Sequence edits in a minibinder against the nicotinate dehydrogenase small FeS subunit

The target is the small FeS subunit of nicotinate dehydrogenase from Spirochaetota, or possibly one domain of it.

Target sequence: MNIEFTLNGNLQRITILSVERAFDVLINQCGIKSLSEISPDSECSNCLILYDGKPVCSNILPAFLLREQHVETIENFVKSKEYSFLSAELEKEDLLSCTYCNNSLMLVAMELVHRSLTPSLYEISDILASLHCLCIDPGAFANTLYKLIQQLAIARKAP

Starting binder sequence: DDDFDDFDNFDGLTKDQLLKLLEKFLKKLKKKKLITEANYKLLEKYLKDLASDEYDDPDVFAELREYFKAMHKIYKIAYAAMAKYKRNQ

The two are predicted to dock like this:
């Protein structure tokens, strides 16, 4: 089966097998390294991508559902100022200590930062509750992320 | 009554039986917080589309069966690990 989709702003045209997962295709055919560091059999089964701007576990997504979609991984964001700021501040709070979760947590953070309306603490907490991360306190992550998003929103208005 | 053992047999199911089993599997993943809300809604919509006559292709159902057999194996392991972690809390 031949499919076409956009990955991190780049057109992908690939041939997939009938039983392939999006996770496997993104690693093996598209070279996504952030996903290759995670076992889909891991206890933290959040192999997150942005699927048309929404967080989706790629290890439970048929690869043929990528067809005609816009897909983003953390690689799309790692060079941004927002990523550098958020990752540094979250590391200071010991909120990025889990190798399994770090890229998925940062991907959620980057999606939230890029929203036109600054999310409430309740919205952030609700999204993080749907991520089964065994490694961090989701309340502490949500509180810290909320403060950091507010700081970024103020800085964007100041120049 | 085992959390994921009810999903061990995908062979020999009719279209309707397979789609009902997969819906039950996805609901269990959501209840156990093993998939995101967007993931669940996307796959739930996909299963509803497959239940329609426009997706009545035997090759599509054979592919779907093999896909979910692989996913069941993965999520059974993930769930057992989370249950062990929670007992140790």
């Amino acid at each position: 089966m031949n499919i076409e989709f956009t990955l991190n702003g780049n057109l992908q045209r690939i041939t997939i097998l009938s039983v392939e997962r999006a996770f496997d295709v993104l690693i093996n055919q598209c070279g996504i390294k952030s996903l290759s560091e995670i076992s889909p059999d891991s206890e933290c089964s959040n192999c997150l991508i942005l699927y048309d701007g929404k967080p989706v576990c790629s290890n439970i997504l048929p690869a043929f559902l990528l067809r005609e979609q816009h897909v983003e991984t953390i690689e799309n964001f790692v060079k941004s100022k927002e990523y550098s700021f958020l990752s540094a501040e979250l590391e200071k709070e010991d909120l990025l200590s889990c190798t399994y979760c770090n890229n998925s947590l940062m991907l959620v953070a980057m999606e939230l930062v890029h929203r036109s309306l600054t999310p409430s603490l309740y919205e952030i907490s609700d999204i993080l509750a749907s991520l089964h991360c065994l490694c961090i306190d989701p309340g502490a992550f949500a509180n810290t992320l909320y403060k950091l998003i507010q700081q970024l929103a103020i800085a964007r208005k100041a120049p | 009554d085992d959390d994921f053992d009810d999903f061990d047999n995908f062979d020999g199911l009719t279209k309707d039986q397979l789609l009902k089993l997969l819906e039950k599997f996805l609901k269990k993943l959501k209840k156990k917080k093993l998939i995101t809300e967007a993931n669940y809604k996307l796959l739930e919509k996909y299963l509803k589309d497959l239940a329609s006559d426009e997706y009545d292709d035997p090759d599509v159902f054979a592919e779907l069966r093999e896909y979910f057999k692989a996913m069941h194996k993965i999520y059974k392991i993930a769930y057992a690990a989370m249950a062990k972690y929670k007992r140790n809390q």

All structures and outcomes described here come from computation, and none reflects a measured affinity.

The first mutant carries Glu63Lys in binder helix 3 and is predicted to bind worse than the starting design. The edit reverses a charge, but neither sequence settles into a reliable pose, so contacts cannot explain the difference. The starting design remains the template, the best sequence so far and the basis for the next mutant.

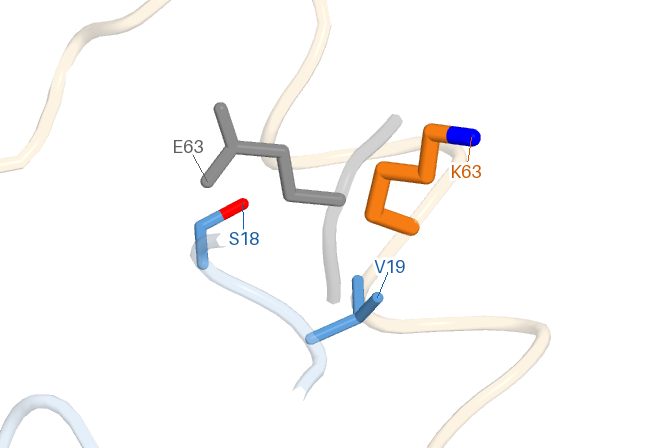
Glu63Lys near target Ser18 and Val19, with the old side chain in gray, the new one in orange and target residues in blue. In every panel, a dashed line is a polar contact in that particular model; the discussion ignores those that don't recur across predictions.

Ala78Gly, also in helix 3, is favored by the calculation and becomes the template. The complex now has a defined pose, although Gly78 itself makes no lasting contact with the target. Removing the methyl group may let the helix sit closer or adjust its shape, but the contacts do not establish a cause.

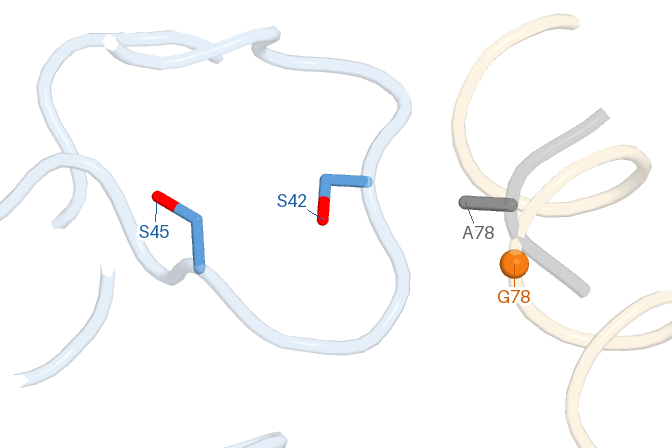
Ala78Gly with target Ser42 and Ser45.

Ala81Leu is predicted to impair binding severely. Binder Ala81 has no consistent target contact in the template, and with the larger leucine the complex loses its defined pose. The contacts leave this unexplained, and the edit is not kept.

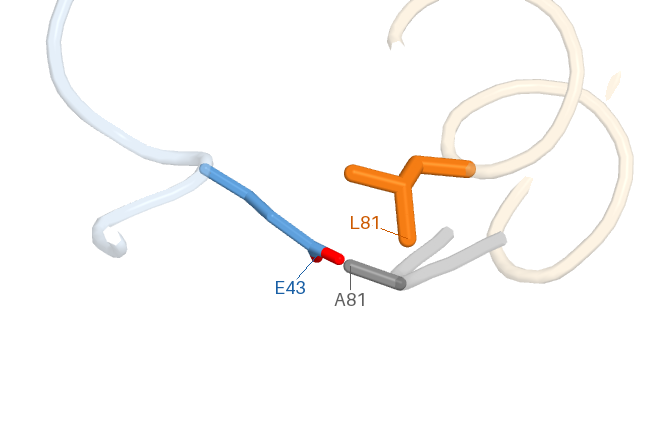
Ala81Leu with target Glu43.

Thr36Val + Glu63Gln + Ala81Ser is disfavored, leaving the template unchanged. Binder Thr36, in the loop before helix 2, rests on target Pro55 and hydrogen-bonds to its backbone. Valine is similar in shape but has no hydroxyl, and it lies against target Cys57 without that bond. Gln63 keeps the contact with target Ser18, Ser81 makes no stable contact, and binder Leu43 gains packing with target Pro62. The lost hydrogen bond is a plausible cause, though the edits are not separated.

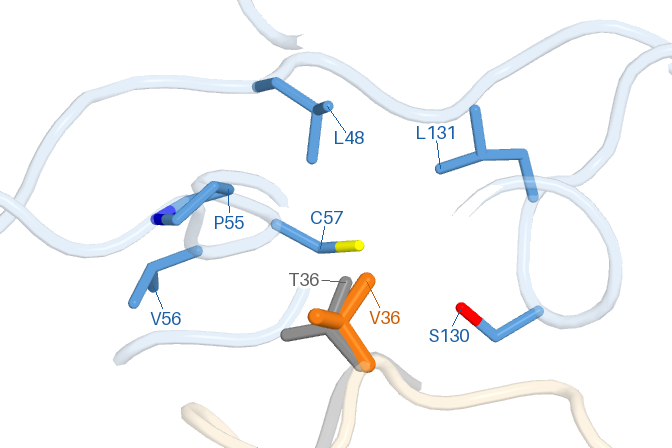
Thr36Val with target Leu48, Pro55, Val56, Cys57, Ser130 and Leu131.

Lys32Glu + Leu42Tyr + Glu63Gln is predicted to bind much worse and is discarded. In the template, binder Lys32 in helix 1 grazes target His132, Leu42 in helix 2 lies against target Tyr51, and Glu63 meets target Ser18. The mutant has no reliable pose. Since Gln63 was compatible with a pose in the previous mutant, the charge reversal at 32 or the added bulk at 42 seems the likelier source.

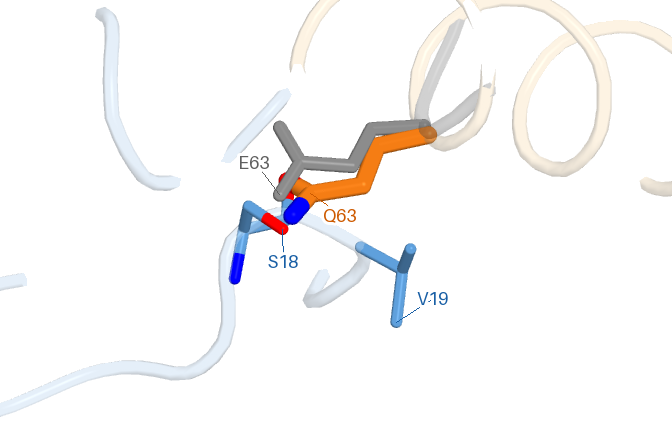
Glu63Gln laid onto the template's pose, with target Ser18 and Val19.

The calculation strongly disfavors Tyr46Met + Tyr67Trp + Ala81Asn, and the template stands. Binder Tyr46 in helix 2 covers target Phe64 and Leu65, while Tyr67 in helix 3 rests on target Pro62 and hydrogen-bonds to the backbone of Ile60 and Leu61. Ala81 has no regular partner. Methionine removes an aromatic ring and tryptophan cannot reproduce the tyrosine hydroxyl, so either might contribute to the loss of the pose.

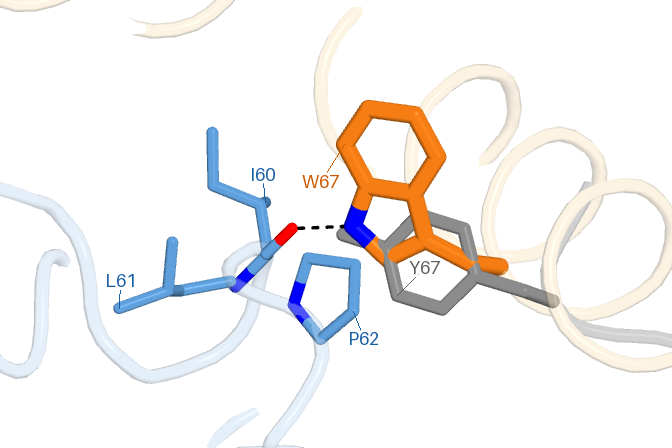
Tyr67Trp with target Ile60, Leu61 and Pro62.

Ala38Leu + Glu66Tyr + Met71Tyr is predicted to bind far worse and is dropped. Binder Ala38 sits against target Lys54, Glu66 brushes target Val19, and Met71 packs against target Ile60. Each replacement is larger, and no dependable pose remains. Crowding is a reasonable inference, but this mutant does not locate it.

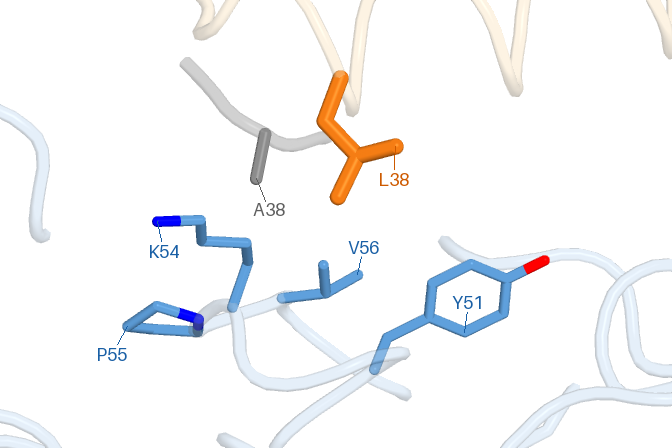
Ala38Leu with target Tyr51, Lys54, Pro55 and Val56.

For Lys33Ser + Leu34Glu + Leu43Tyr, the calculation gives a large loss, and the template is retained. Binder loop residues Lys33 and Leu34 contact target Ser130 and His132, respectively, and Leu43 lies at the edge of target Ile60, Leu61, Pro62 and Leu65. The edits shorten one side chain, put a charge in place of a nonpolar contact and add a ring beside a hydrophobic patch. Any of these could account for the absence of a clear pose.

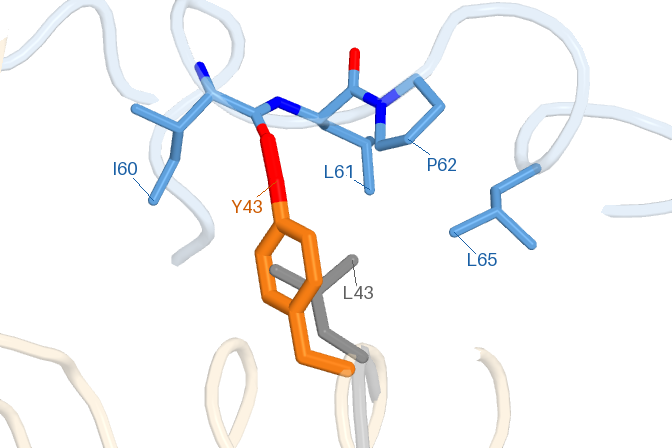
Leu43Tyr with target Ile60, Leu61, Pro62 and Leu65.

Asn39Trp + Leu42Tyr + Met82Gln is strongly disfavored and is not carried forward. Binder Asn39 in helix 2 fits against target Val56, Cys57 and Ile60 and hydrogen-bonds to the Cys57 backbone. Leu42 contacts target Tyr51, and Met82 contacts target His132. The pose is lost, perhaps because tryptophan is too large for a close polar contact, although the other edits may share the responsibility.

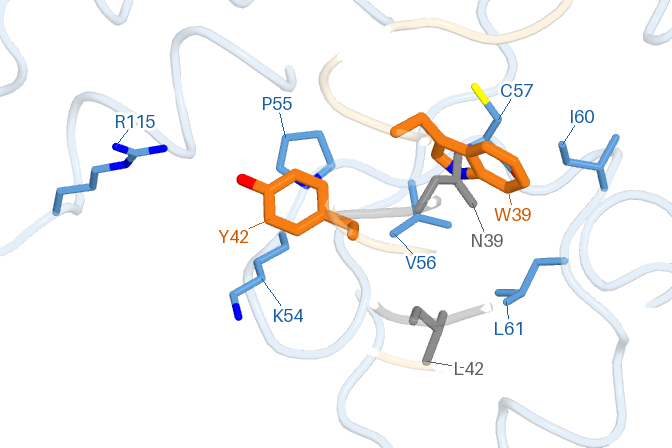
Asn39Trp and Leu42Tyr with target Lys54, Pro55, Val56, Cys57, Ile60, Leu61 and Arg115.

Lys86Glu, near the end of helix 3, is predicted to impair binding greatly and is rejected. Binder Lys86 has no persistent target contact, yet the mutant lacks a reliable pose. The contacts offer no explanation, though longer-range electrostatics or an effect on the helix is possible.

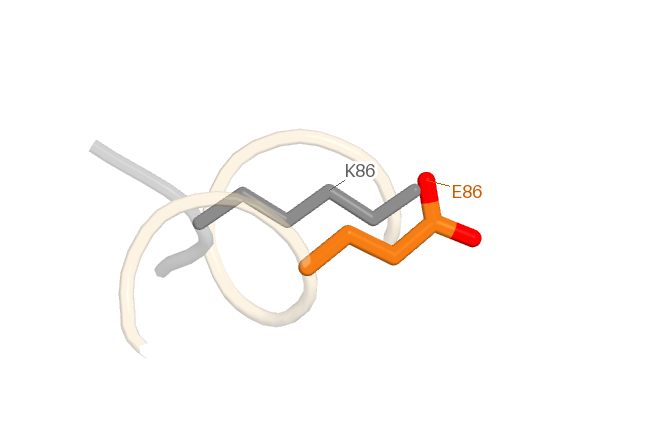
Lys86Glu laid onto the template's pose, with no target residue close enough to be drawn.

With Leu43Met, predicted binding is much worse, so leucine stays. Binder Leu43 only lightly touches target Ile60, Leu61, Pro62 and Leu65, but even this conservative exchange leaves the pose undefined. The branched shape of leucine may matter, possibly for positioning the binder's helices as much as for touching the target.

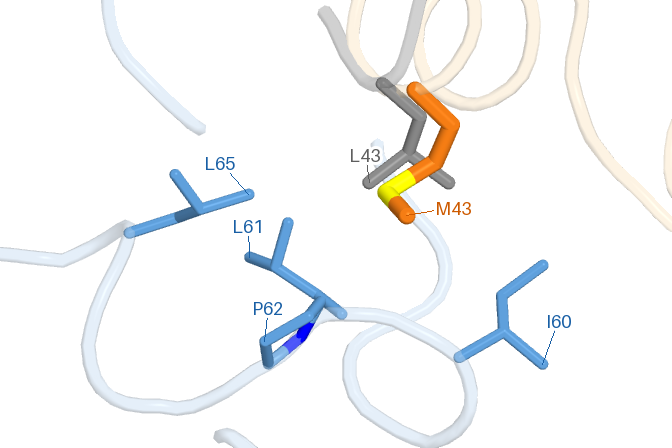
Leu43Met with target Ile60, Leu61, Pro62 and Leu65.

Tyr67Thr is disfavored by the calculation and is not adopted. Threonine keeps a hydroxyl but is probably too short to reach the backbone of target Ile60 and Leu61, and it has no ring to lay on Pro62. The pose becomes uncertain, as it did in the mutant containing Trp67, which suggests that the site suits a hydroxyl held at the end of a ring.

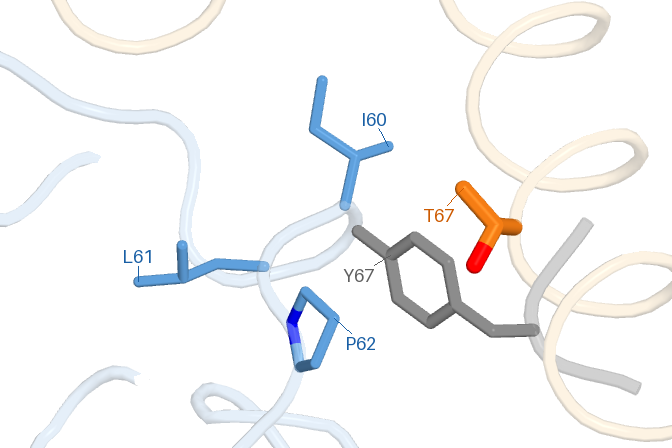
Tyr67Thr with target Ile60, Leu61 and Pro62.

Met71Tyr alone is predicted to bind far worse, and the template again holds. The contact of binder Met71 with target Ile60 gives way to a complex with no settled pose. A flexible methionine presumably fits where a rigid ring does not. This edit could suffice to explain the earlier mutant that contained it, so the effects of Ala38Leu and Glu66Tyr remain unknown.

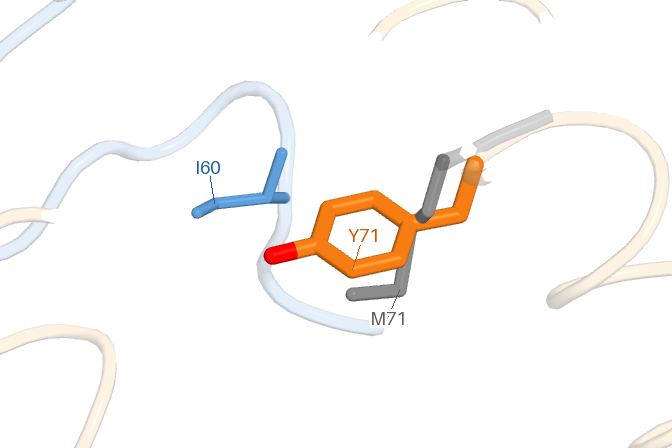
Met71Tyr laid onto the template's pose, with target Ile60.

Lys32Asn + Leu43Ser + Ile74Asp is predicted to impair binding and is set aside. All the replaced residues make only glancing contacts: binder Lys32 with target His132, Leu43 with the patch around target Leu61, and Ile74 with target Arg21, Pro40, Asp41 and Asn59. No reliable pose remains. Exchanging two hydrophobic helix residues for small polar ones may weaken packing, and Asp74 could also be repelled by target Asp41.

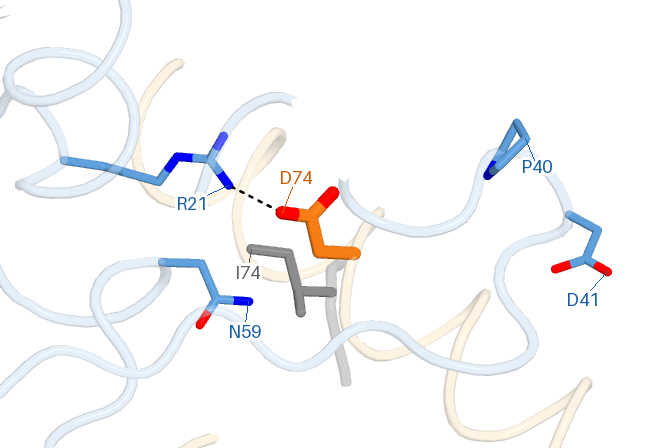
Ile74Asp with target Arg21, Pro40, Asp41 and Asn59.

Asn39Thr + Tyr46Phe + Tyr85Lys is predicted to improve binding and becomes the template. Binder Thr39 keeps the packing with target Val56 and Cys57 and the hydrogen bond to the Cys57 backbone, though it no longer meets Ile60. Phe46 still covers target Phe64 and Leu65, so the hydroxyl appears dispensable. Lys85 gives up the contact that tyrosine made with target Leu134. Nearby, binder Leu42 gains target Val56, Ile35 gains Cys57, and Thr36 shifts its packing from Pro55 to Cys57. A closer fit along this target strand may explain the gain, but no single edit can be credited.

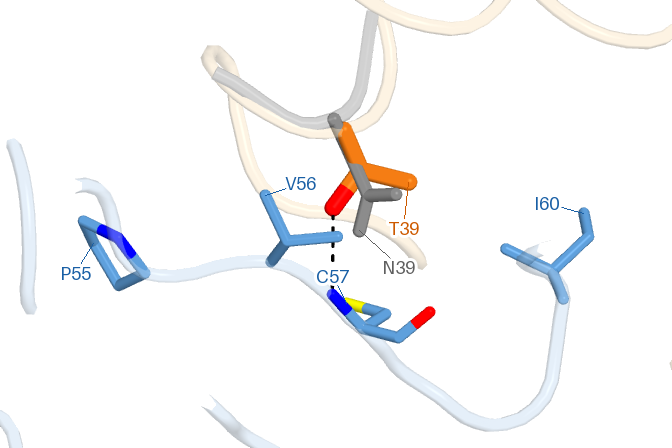
Asn39Thr with target Pro55, Val56, Cys57 and Ile60.

The loop mutant Lys33Ser + Leu34Val + Ile35Gln is strongly disfavored and is not kept. Binder Ser33 preserves the main-chain hydrogen bond to target His132, but the shorter Val34 only skims that histidine. Gln35 still meets target Cys57 and Ile60, now with a polar side chain. Farther away, binder Tyr67 loses its contact with target Val19 and its hydrogen bond to the Leu61 backbone, suggesting that this loop helps seat the whole binder.

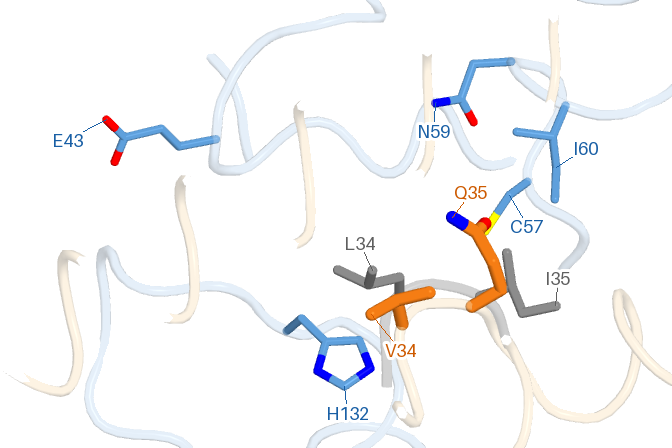
Ile35Gln and Leu34Val with target Glu43, Cys57, Asn59, Ile60 and His132.

Pro58Val + Ala70Asn + Ala81Leu is predicted to bind better and replaces the template. Binder positions 58, in a loop, and 70, in helix 3, make no lasting target contact before or after. Leu81, however, packs against target Ile38, Ser39 and Pro40, a largely nonpolar surface that alanine did not engage. Binder Glu63 gains target Val19, Tyr67 gains Arg21 and Tyr75 gains Asn59, while Ile35 loses Ile60. Ala81Leu alone was strongly disfavored on an earlier template, so its effect appears to depend on the accompanying edits or on those adopted in between.

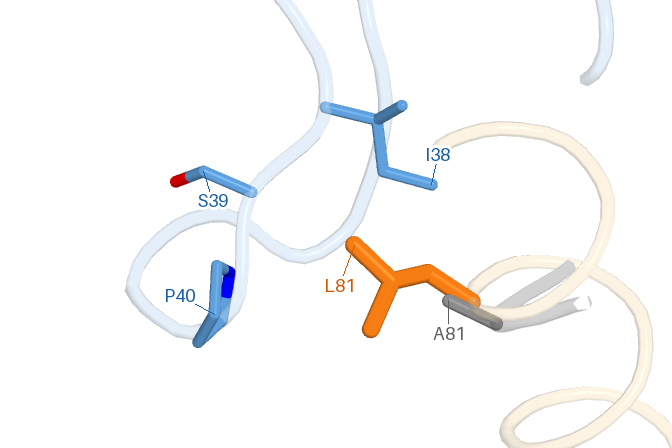
Ala81Leu with target Ile38, Ser39 and Pro40.

This last mutant is the best design overall, with a confidently modelled interface and much better predicted binding than the start. It carries Asn39Thr + Tyr46Phe + Pro58Val + Ala70Asn + Ala78Gly + Ala81Leu + Tyr85Lys.

Final binder sequence: DDDFDDFDNFDGLTKDQLLKLLEKFLKKLKKKKLITEATYKLLEKFLKDLASDEYDDVDVFAELREYFKNMHKIYKIGYALMAKKKRNQ

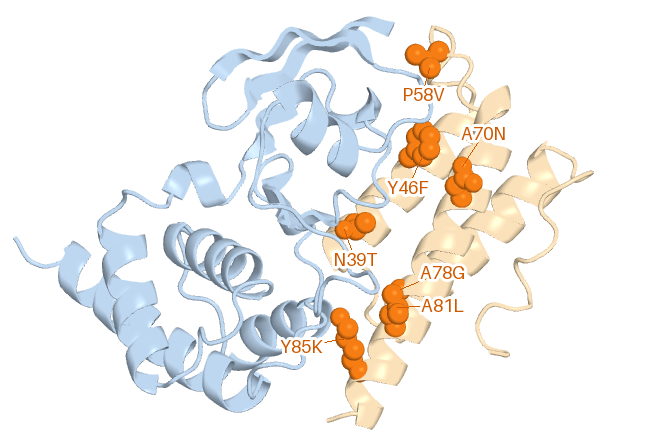
The final complex, with the target in pale blue, the binder in pale orange and side chains that differ from the start as orange spheres.

For this target, the predictions favor a binder that covers the stretch from Pro55 to Leu65 with close nonpolar packing and hydrogen bonds to its backbone. Small hydroxyl-bearing residues at binder positions 36 and 39 bond to target Pro55 and Cys57, and a tyrosine at 67 reaches target Ile60 and Leu61. Around them, the preferred side chains are aliphatic at 35, 42 and 43, aromatic at 46 against target Phe64 and Leu65, and a flexible methionine at 71 against target Ile60.

At the edges of the final model, binder Lys33 forms a salt bridge with target Asp126, Leu34 and Met82 contact target His132, and Glu63 and Tyr75 hydrogen-bond to target Ser18 and Asn59, respectively. Binder Lys85 now bonds to the backbone of target Glu43 and joins Lys86 against target Leu134. Glycine is favored at binder position 78, whereas leucine at 81 is favored only in the later sequence context.

The predictions argue against replacing binder Leu43 or Tyr67, placing a ring at 71, or reversing the charge at 63 or 86. With less certainty, because the edits came in groups, they also disfavor large aromatics at 39 and 42, loss of the hydroxyl at 36, and shorter or more polar side chains across loop positions 33 to 35.